# Mutating a minibinder against a DinB-like protein

Our target is a DinB-like domain-containing protein from Brevibacillus panacihumi.

Target sequence: MSKKSQIFVEQIALFHKEKGWYPPVLEVVQGLTAEQAKWKGEGQHSIWELLAHLTFWNERWLHRYRQESVENLESNEATFSVMTAEGEEEEAWRSLIERFDSVMNEWKRELNGCDDSKMDEPLPFDPSCTWWEALSCLTTHNTYHLGQMVTIRKQQGL

Starting minibinder: SDDDEMTEEDEELLEYAEEAFEELEAQVAELQEQGLATEAVIQELLDEAFDELFEQAKSEAMRKLLARKRRAMWGRFNGFGMKV

In silico complex, binder last:
Amino acid sequence: MSKKSQIFVEQIALFHKEKGWYPPVLEVVQGLTAEQAKWKGEGQHSIWELLAHLTFWNERWLHRYRQESVENLESNEATFSVMTAEGEEEEAWRSLIERFDSVMNEWKRELNGCDDSKMDEPLPFDPSCTWWEALSCLTTHNTYHLGQMVTIRKQQGL
Amino acid sequence: SDDDEMTEEDEELLEYAEEAFEELEAQVAELQEQGLATEAVIQELLDEAFDELFEQAKSEAMRKLLARKRRAMWGRFNGFGMKV
Repeated sequence: MSKKSQIFVEQIALFHKEKGWYPPVLEVVQGLTAEQAKWKGEGQHSIWELLAHLTFWNERWLHRYRQESVENLESNEATFSVMTAEGEEEEAWRSLIERFDSVMNEWKRELNGCDDSKMDEPLPFDPSCTWWEALSCLTTHNTYHLGQMVTIRKQQGL
Repeated sequence: SDDDEMTEEDEELLEYAEEAFEELEAQVAELQEQGLATEAVIQELLDEAFDELFEQAKSEAMRKLLARKRRAMWGRFNGFGMKV
């Protein structure tokens, strides 16, 4: 495993569930009800919307990394959407957390198993960009939204 | 090489590119308002705008600069800006 792959494994672990200098996502969402997860201040996304968005983008890039096709995305705004049937919100919230956990575990598996050269290889659909450059965007995006999630949790007194 | 410097031709190309980028941003903004700025459309527009620029670049420094601009625009067009 290359040094670049080791960096991204570490960054994903600290974002996902390993305690470092700040709480990981699974700690931030631990014990939140669906109602708390849906709470949002003026001009903000909720923790639920942010987790849905993060899960979507990490899963989408995981599929691209595996050279699997992805469906066209109509808009980035749609990735924040939370659509649940009445009376199913708690189940949907827990299901999202489980899906997030699964996606992040699969990312760690892929990066631990990758060839040393993979990080320097170009993307098939954008040869100006390497995998390490794309992952740098993905992992910094992860941390950007984790900071928002922590802030929103604090705003609720949690 | 990694030490390549921007040429005078690259500097002229960059001026042209910046005007093309402004046009592209306006085009994407209009498509976003119409709900038509899908990820596939954004990818195609970026390919169209950048492929010729990459061909005309005379230095590695210019190609790296263009690659960084492309990555930044991709994220911004896909809505990772102020709301992300």

Every structure and every verdict on binding you meet here is computed, and none is measured.

## Round 1: A67R

We begin with A67R, a large predicted loss. In the starting design, our first baseline, this alanine in binder helix 3 rests against the target's S128. With arginine, the model cannot place the binder reliably. Perhaps a long, charged side chain is too much for so close a fit.

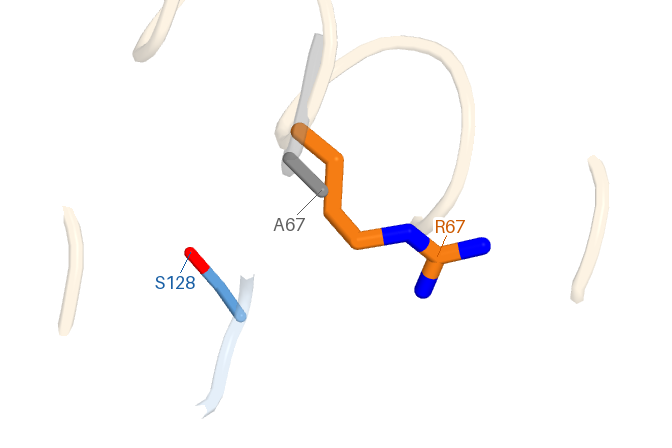
A67R beside the target's S128, with the old side chain in gray, the new one in orange and the target in blue. The close-ups each come from a single predicted structure, whose polar contacts are dashed; the description keeps to bonds found in a majority of the models.

## Round 2: F80G

With F80G, the binder is far less likely to bind, by the model. Its F80, in the tail after helix 3, lies against the target's H53, W57 and H141. Glycine removes the ring and frees the backbone, and no dependable pose emerges. That suggests the ring is an anchor, and we keep it.

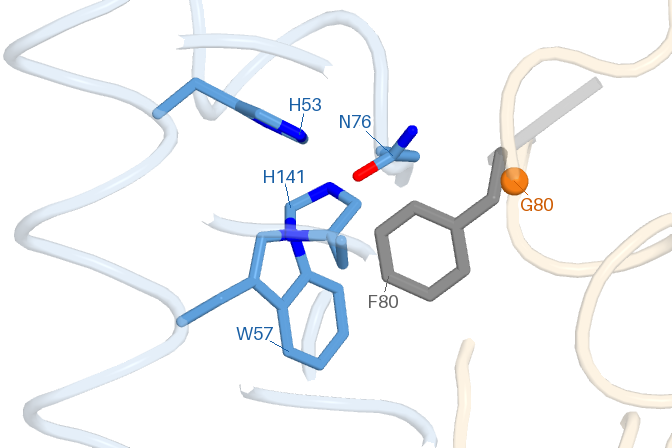
F80G, laid onto the earlier design's pose, with the target's H53, W57, N76 and H141.

## Round 3: E39V

E39V gives a predicted loss. This glutamate in binder helix 2 forms salt bridges with the target's R60 and R64, touches W57, and hydrogen-bonds backbone to backbone with L73. Valine has no charge to offer those arginines, which may be why the pose becomes uncertain. The baseline stands.

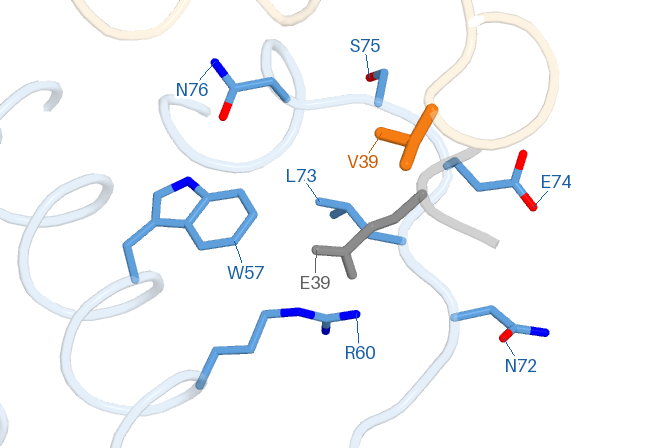
E39V with the target's W57, R60 and the stretch from N72 to N76.

## Round 4: A40D

Next door, A40D brings a predicted gain. The binder's alanine already has a backbone hydrogen bond with N72, in a target loop. Aspartate keeps that bond and also settles against N72. The closer fit may help, as may a negative charge near the start of a helix, where it is often stabilizing. This becomes our baseline.

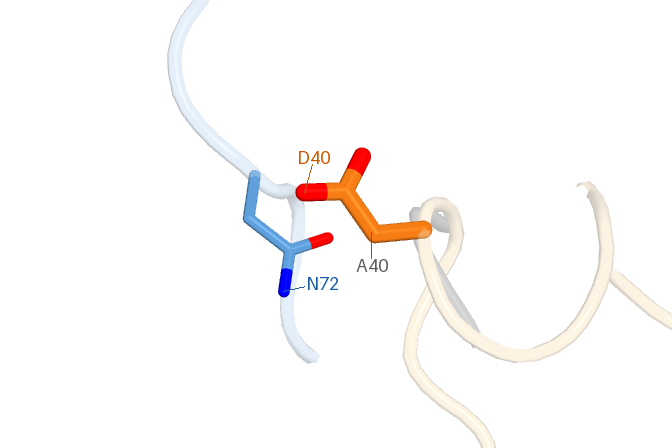
A40D beside the target's N72.

## Round 5: A67R

We try A67R on the new baseline, and the binder is less likely to bind, by the model. This time we have a pose to inspect. Arginine touches the target's S128, as alanine does, but binder Q43 loses its hydrogen bond to the target's F125 backbone, and binder R70 no longer nestles against D126. The extra bulk seems to disturb the fit along this target loop, so alanine stays.

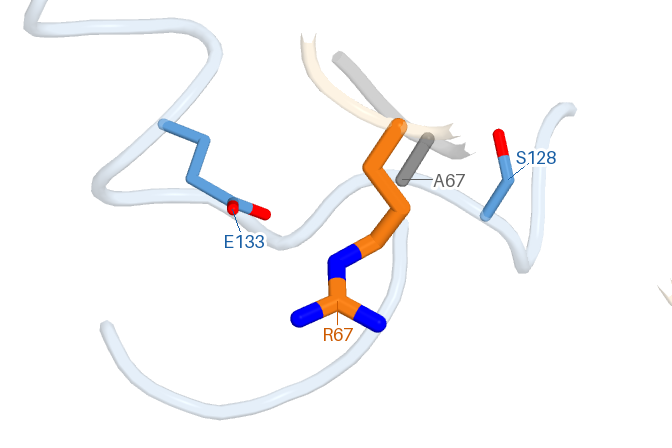
A67R with the target's S128 and E133.

## Round 6: F80Y

F80Y adds just a hydroxyl, and the result is a predicted loss. Tyrosine keeps the baseline's contacts with the target's W57 and H141 and adds a hydrogen bond to W61, while binder E39 gains a backbone hydrogen bond with N72. So the contacts don't explain the outcome. Possibly a polar group is costly to bury here. We stay with phenylalanine.

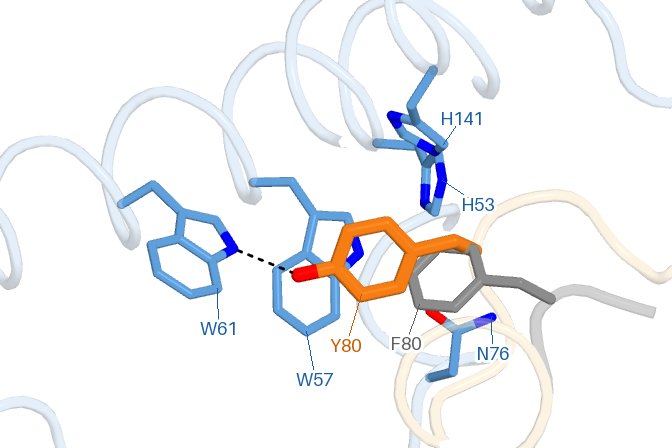
F80Y among the target's H53, W57, W61, N76 and H141.

## Round 7: N78H

N78H leaves the binder less likely to bind, by the model. Asparagine, at the end of binder helix 3, only grazes the target's N76. Histidine leans on W57 and N76 and makes a backbone hydrogen bond with N76, and binder V84 now meets the target's Y144. Nothing there accounts for the drop, a reminder that a busier interface need not be a better one. The baseline is unchanged.

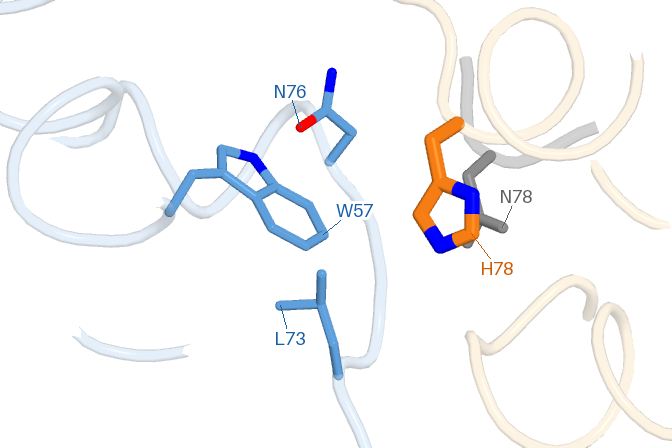
N78H with the target's W57, L73 and N76.

## Round 8: V84E

At the binder's last residue, V84E is a predicted gain. Valine simply touches the target's Q44. Glutamate makes a backbone hydrogen bond with the target's H45, hydrogen-bonds to H53 and N76, and lies against the target's own F80. A carboxylate is a good partner for histidine and asparagine, so it plausibly fastens the tail in place. Our baseline now carries A40D/V84E.

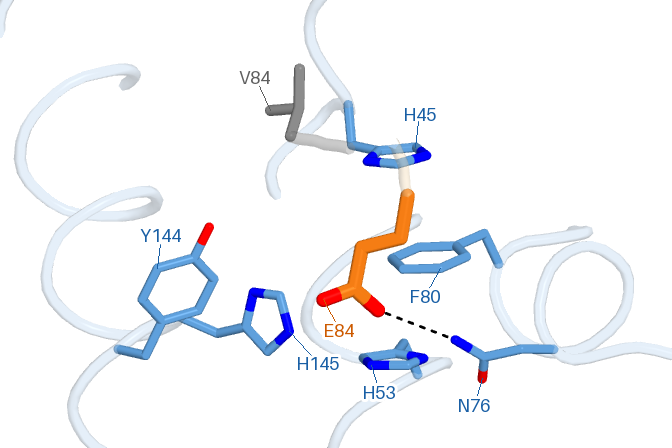
V84E, with the old binder laid onto the new pose, among the target's H45, H53, N76, F80, Y144 and H145.

## Round 9: R70N

A large predicted loss follows R70N. Arginine, in binder helix 3, lies along the target's D126 and forms a salt bridge with it. The shorter, neutral asparagine hydrogen-bonds to S128 instead, and binder F80 picks up a contact with N76. Apparently neither makes up for the charge pair, so we keep R70.

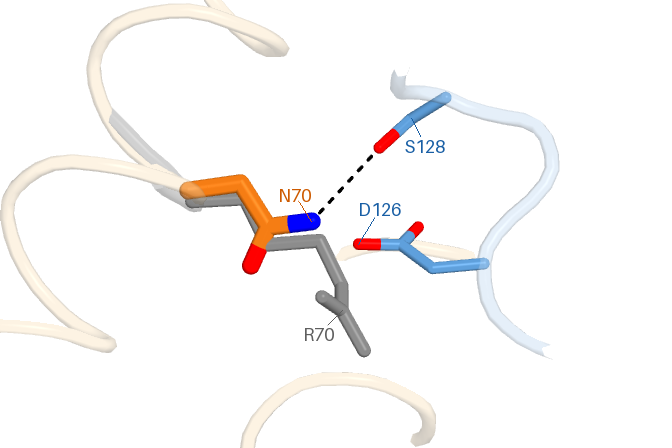
R70N with the target's D126 and S128.

## Round 10: E39L

E39L makes the binder far less likely to bind, by the model, and no trustworthy pose is found. Leucine is about the size of glutamate, but it cannot form the salt bridges with the target's R60 and R64. As with valine, a hydrophobic side chain seems a poor match for this positive patch. E39 remains.

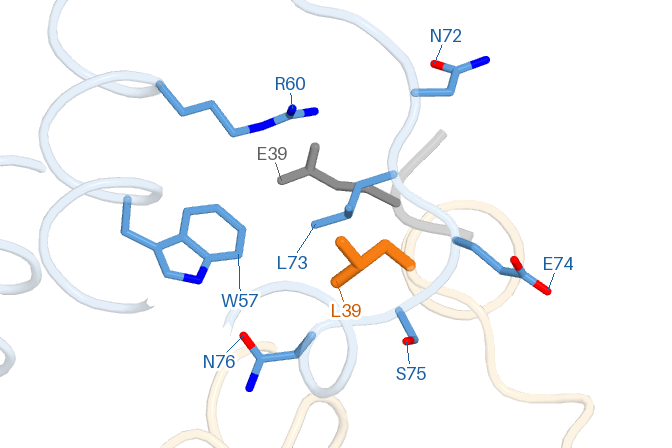
E39L with the target's W57, R60 and residues N72 through N76.

## Round 11: R71G/F80K

Together, R71G/F80K produce a large predicted loss, and the binder's placement is unresolved. Glycine removes a helix 3 arginine that contacts the target's C129 and forms a salt bridge with E133. Lysine puts a charge where the binder's ring meets the target's W57 and H141. Either could do harm, and this round cannot separate them. Both are dropped.

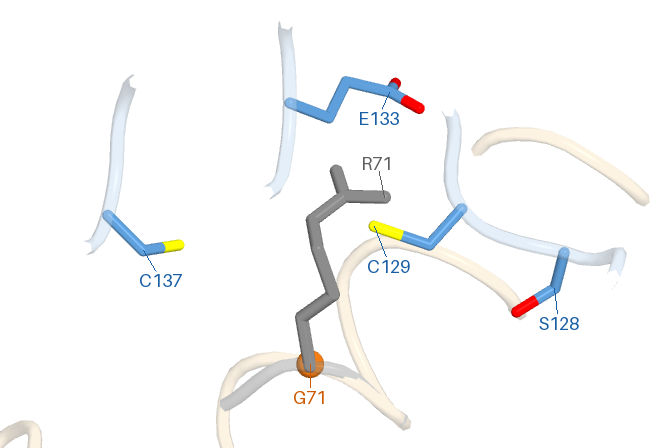
R71G, with the variant laid onto the earlier design's pose, near the target's S128, C129, E133 and C137.

## Round 12: F80I

With F80I, we see a large predicted loss. Isoleucine still touches the target's W57 and H141 and adds backbone hydrogen bonds with H53, H141 and H145, but binder E84 loses contact with the target's F80. Being hydrophobic is apparently not enough: a branched side chain may fit these target rings less well than a flat one. Phenylalanine stays.

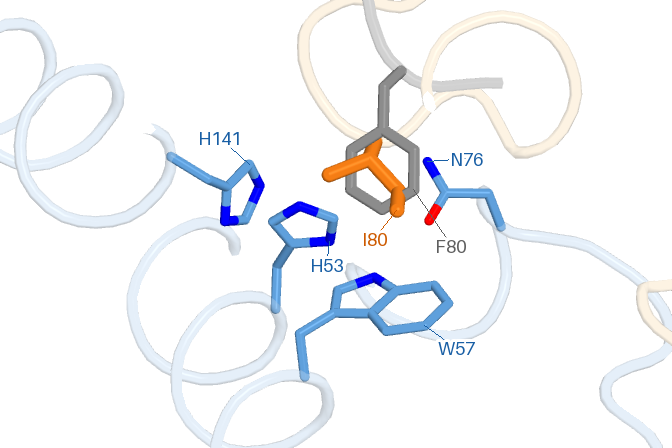
F80I among the target's H53, W57, N76 and H141.

## Round 13: E39P/E84K

The pair E39P/E84K is far less likely to bind, by the model, and yields no reliable pose. Proline gives up the salt bridges with the target's R60 and R64 and has no backbone NH to donate. Lysine reverses the charge at the binder's tip, beside the target's H45, H53 and N76. We cannot apportion the blame, and we keep neither.

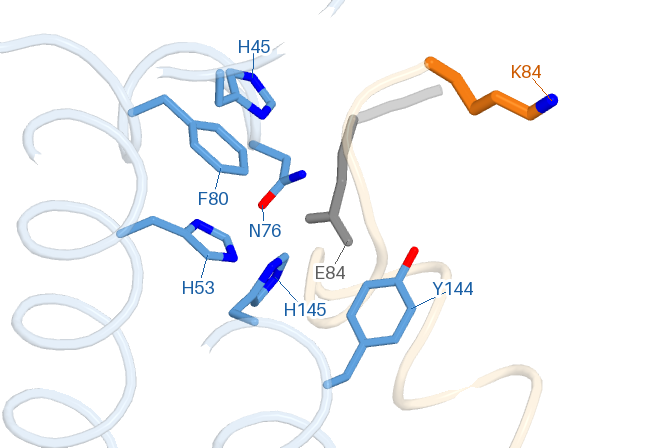
E84K with the target's H45, H53, N76, F80, Y144 and H145.

## Round 14: E39Q

E39Q comes out as a large predicted loss. Glutamine keeps the backbone pairing with the target's L73, also rests against that residue, hydrogen-bonds to R60 and makes a backbone hydrogen bond with N72. What it lacks is the salt bridges to R60 and R64. Since its shape is nearly that of glutamate, this is our best evidence that the charge itself matters. The baseline holds.

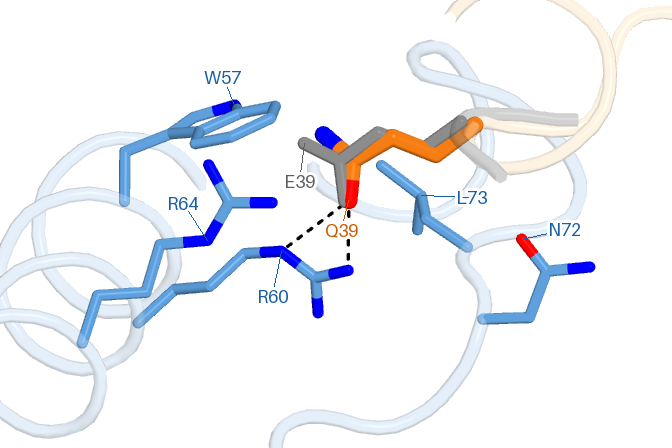
E39Q with the target's W57, R60, R64, N72 and L73.

## Round 15: N78I/M82F

With N78I/M82F, the binder is more likely to bind, by the model. Where asparagine only brushes the target's N76, isoleucine sits against both N76 and W57. In the tail, methionine skims the target's Y144, and its replacement finds no lasting contact. Binder F80 also gains contact with N76, while binder G79 loses its backbone hydrogen bond there.

A nonpolar side chain may suit W57, but histidine reaches the same target residues with a predicted loss, and neither new mutation is tested alone. We credit the pair and take both into the baseline.

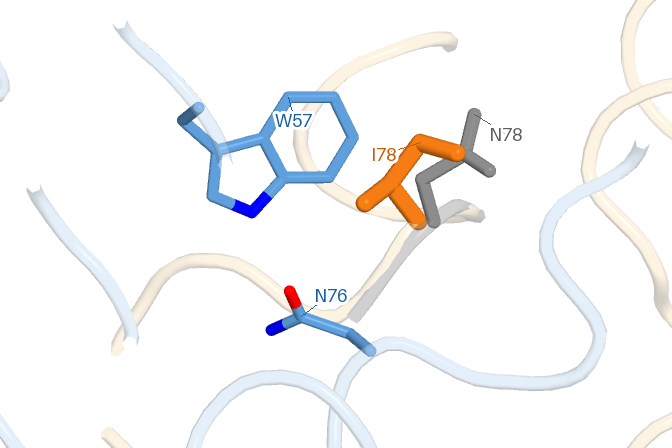
N78I beside the target's W57 and N76.

## Round 16: F80G

On this baseline, F80G is a large predicted loss. The binder's ring contacts the target's W57, N76 and H141, whereas glycine scarcely reaches N76. Binder E39 gains a contact with L73, but the tail region suffers: binder I78 parts from N76, G81 loses its backbone hydrogen bond with Y144, and E84 loses its bond to H53. The ring seems to position its neighbors too, so it stays.

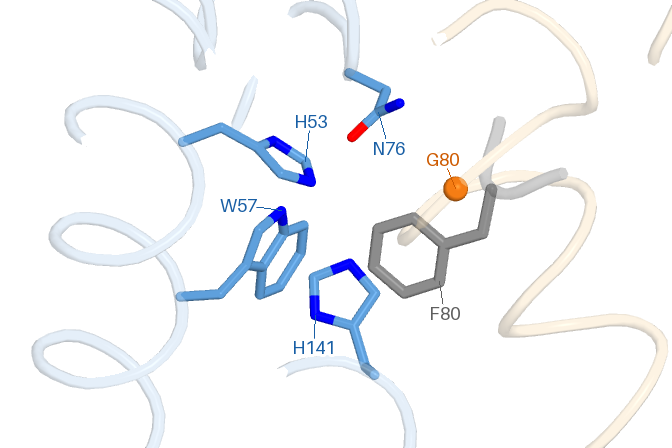
F80G with the target's H53, W57, N76 and H141.

## Round 17: K83V

K83V leaves the binder far less likely to bind, by the model. Lysine and valine alike make only glancing contact with the target's H45, so direct contacts don't explain it. Elsewhere, binder G79 regains its backbone hydrogen bond with N76 and binder F80 meets H53. But binder W74 loses contact with W61, and G81 and E84 lose their backbone hydrogen bonds with Y144 and H45. Valine may favor a different tail shape. We keep lysine.

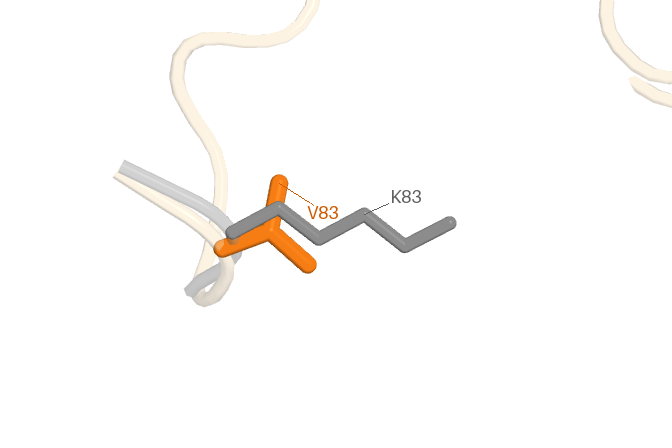
K83V, with no target residue close enough to be drawn.

## What this target wants

Our best design comes from round 15 and carries A40D/N78I/M82F/V84E. By the model, it is far more likely to bind than the start, and its interface is predicted with confidence.

Final sequence: SDDDEMTEEDEELLEYAEEAFEELEAQVAELQEQGLATEDVIQELLDEAFDELFEQAKSEAMRKLLARKRRAMWGRFIGFGFKE

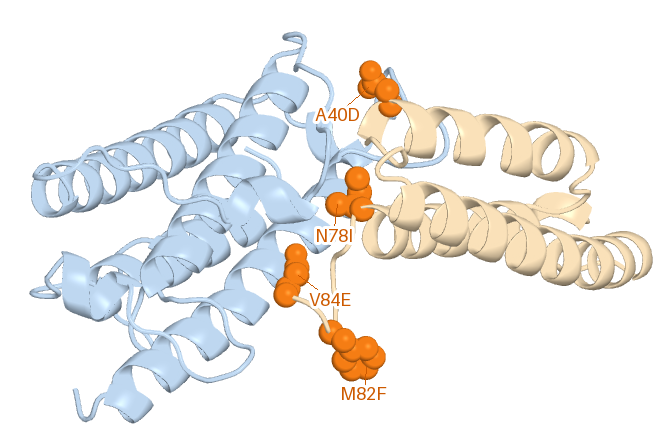
The whole final complex, with the target in pale blue, the binder in pale orange and the side chains that differ from the start as orange spheres.

The predictions favor complementary charges. Binder E39 pairs with the target's R60 and R64, and binder R70 with D126. Binder R71 pairs with E133, though it is never mutated alone. Beside E39, binder T38 and D40 hold the target's N72, with aspartate preferred to alanine at 40.

They also favor nonpolar side chains around the target's W57: binder W74, which is untested, I78, which arrives together with F82, and above all F80, whose ring reaches the target's H141 as well. At the binder's tip, they favor glutamate at 84, hydrogen-bonding with the target's H45, H53, N76 and H145.

What should we avoid? On the binder, the predictions argue against neutralizing E39 or R70, putting bulky arginine in place of the small A67, and using histidine at 78. They disfavor trading F80 for glycine, isoleucine or even tyrosine. And they disfavor valine at 83, where a residue that hardly meets the target still seems to shape how the tail fits.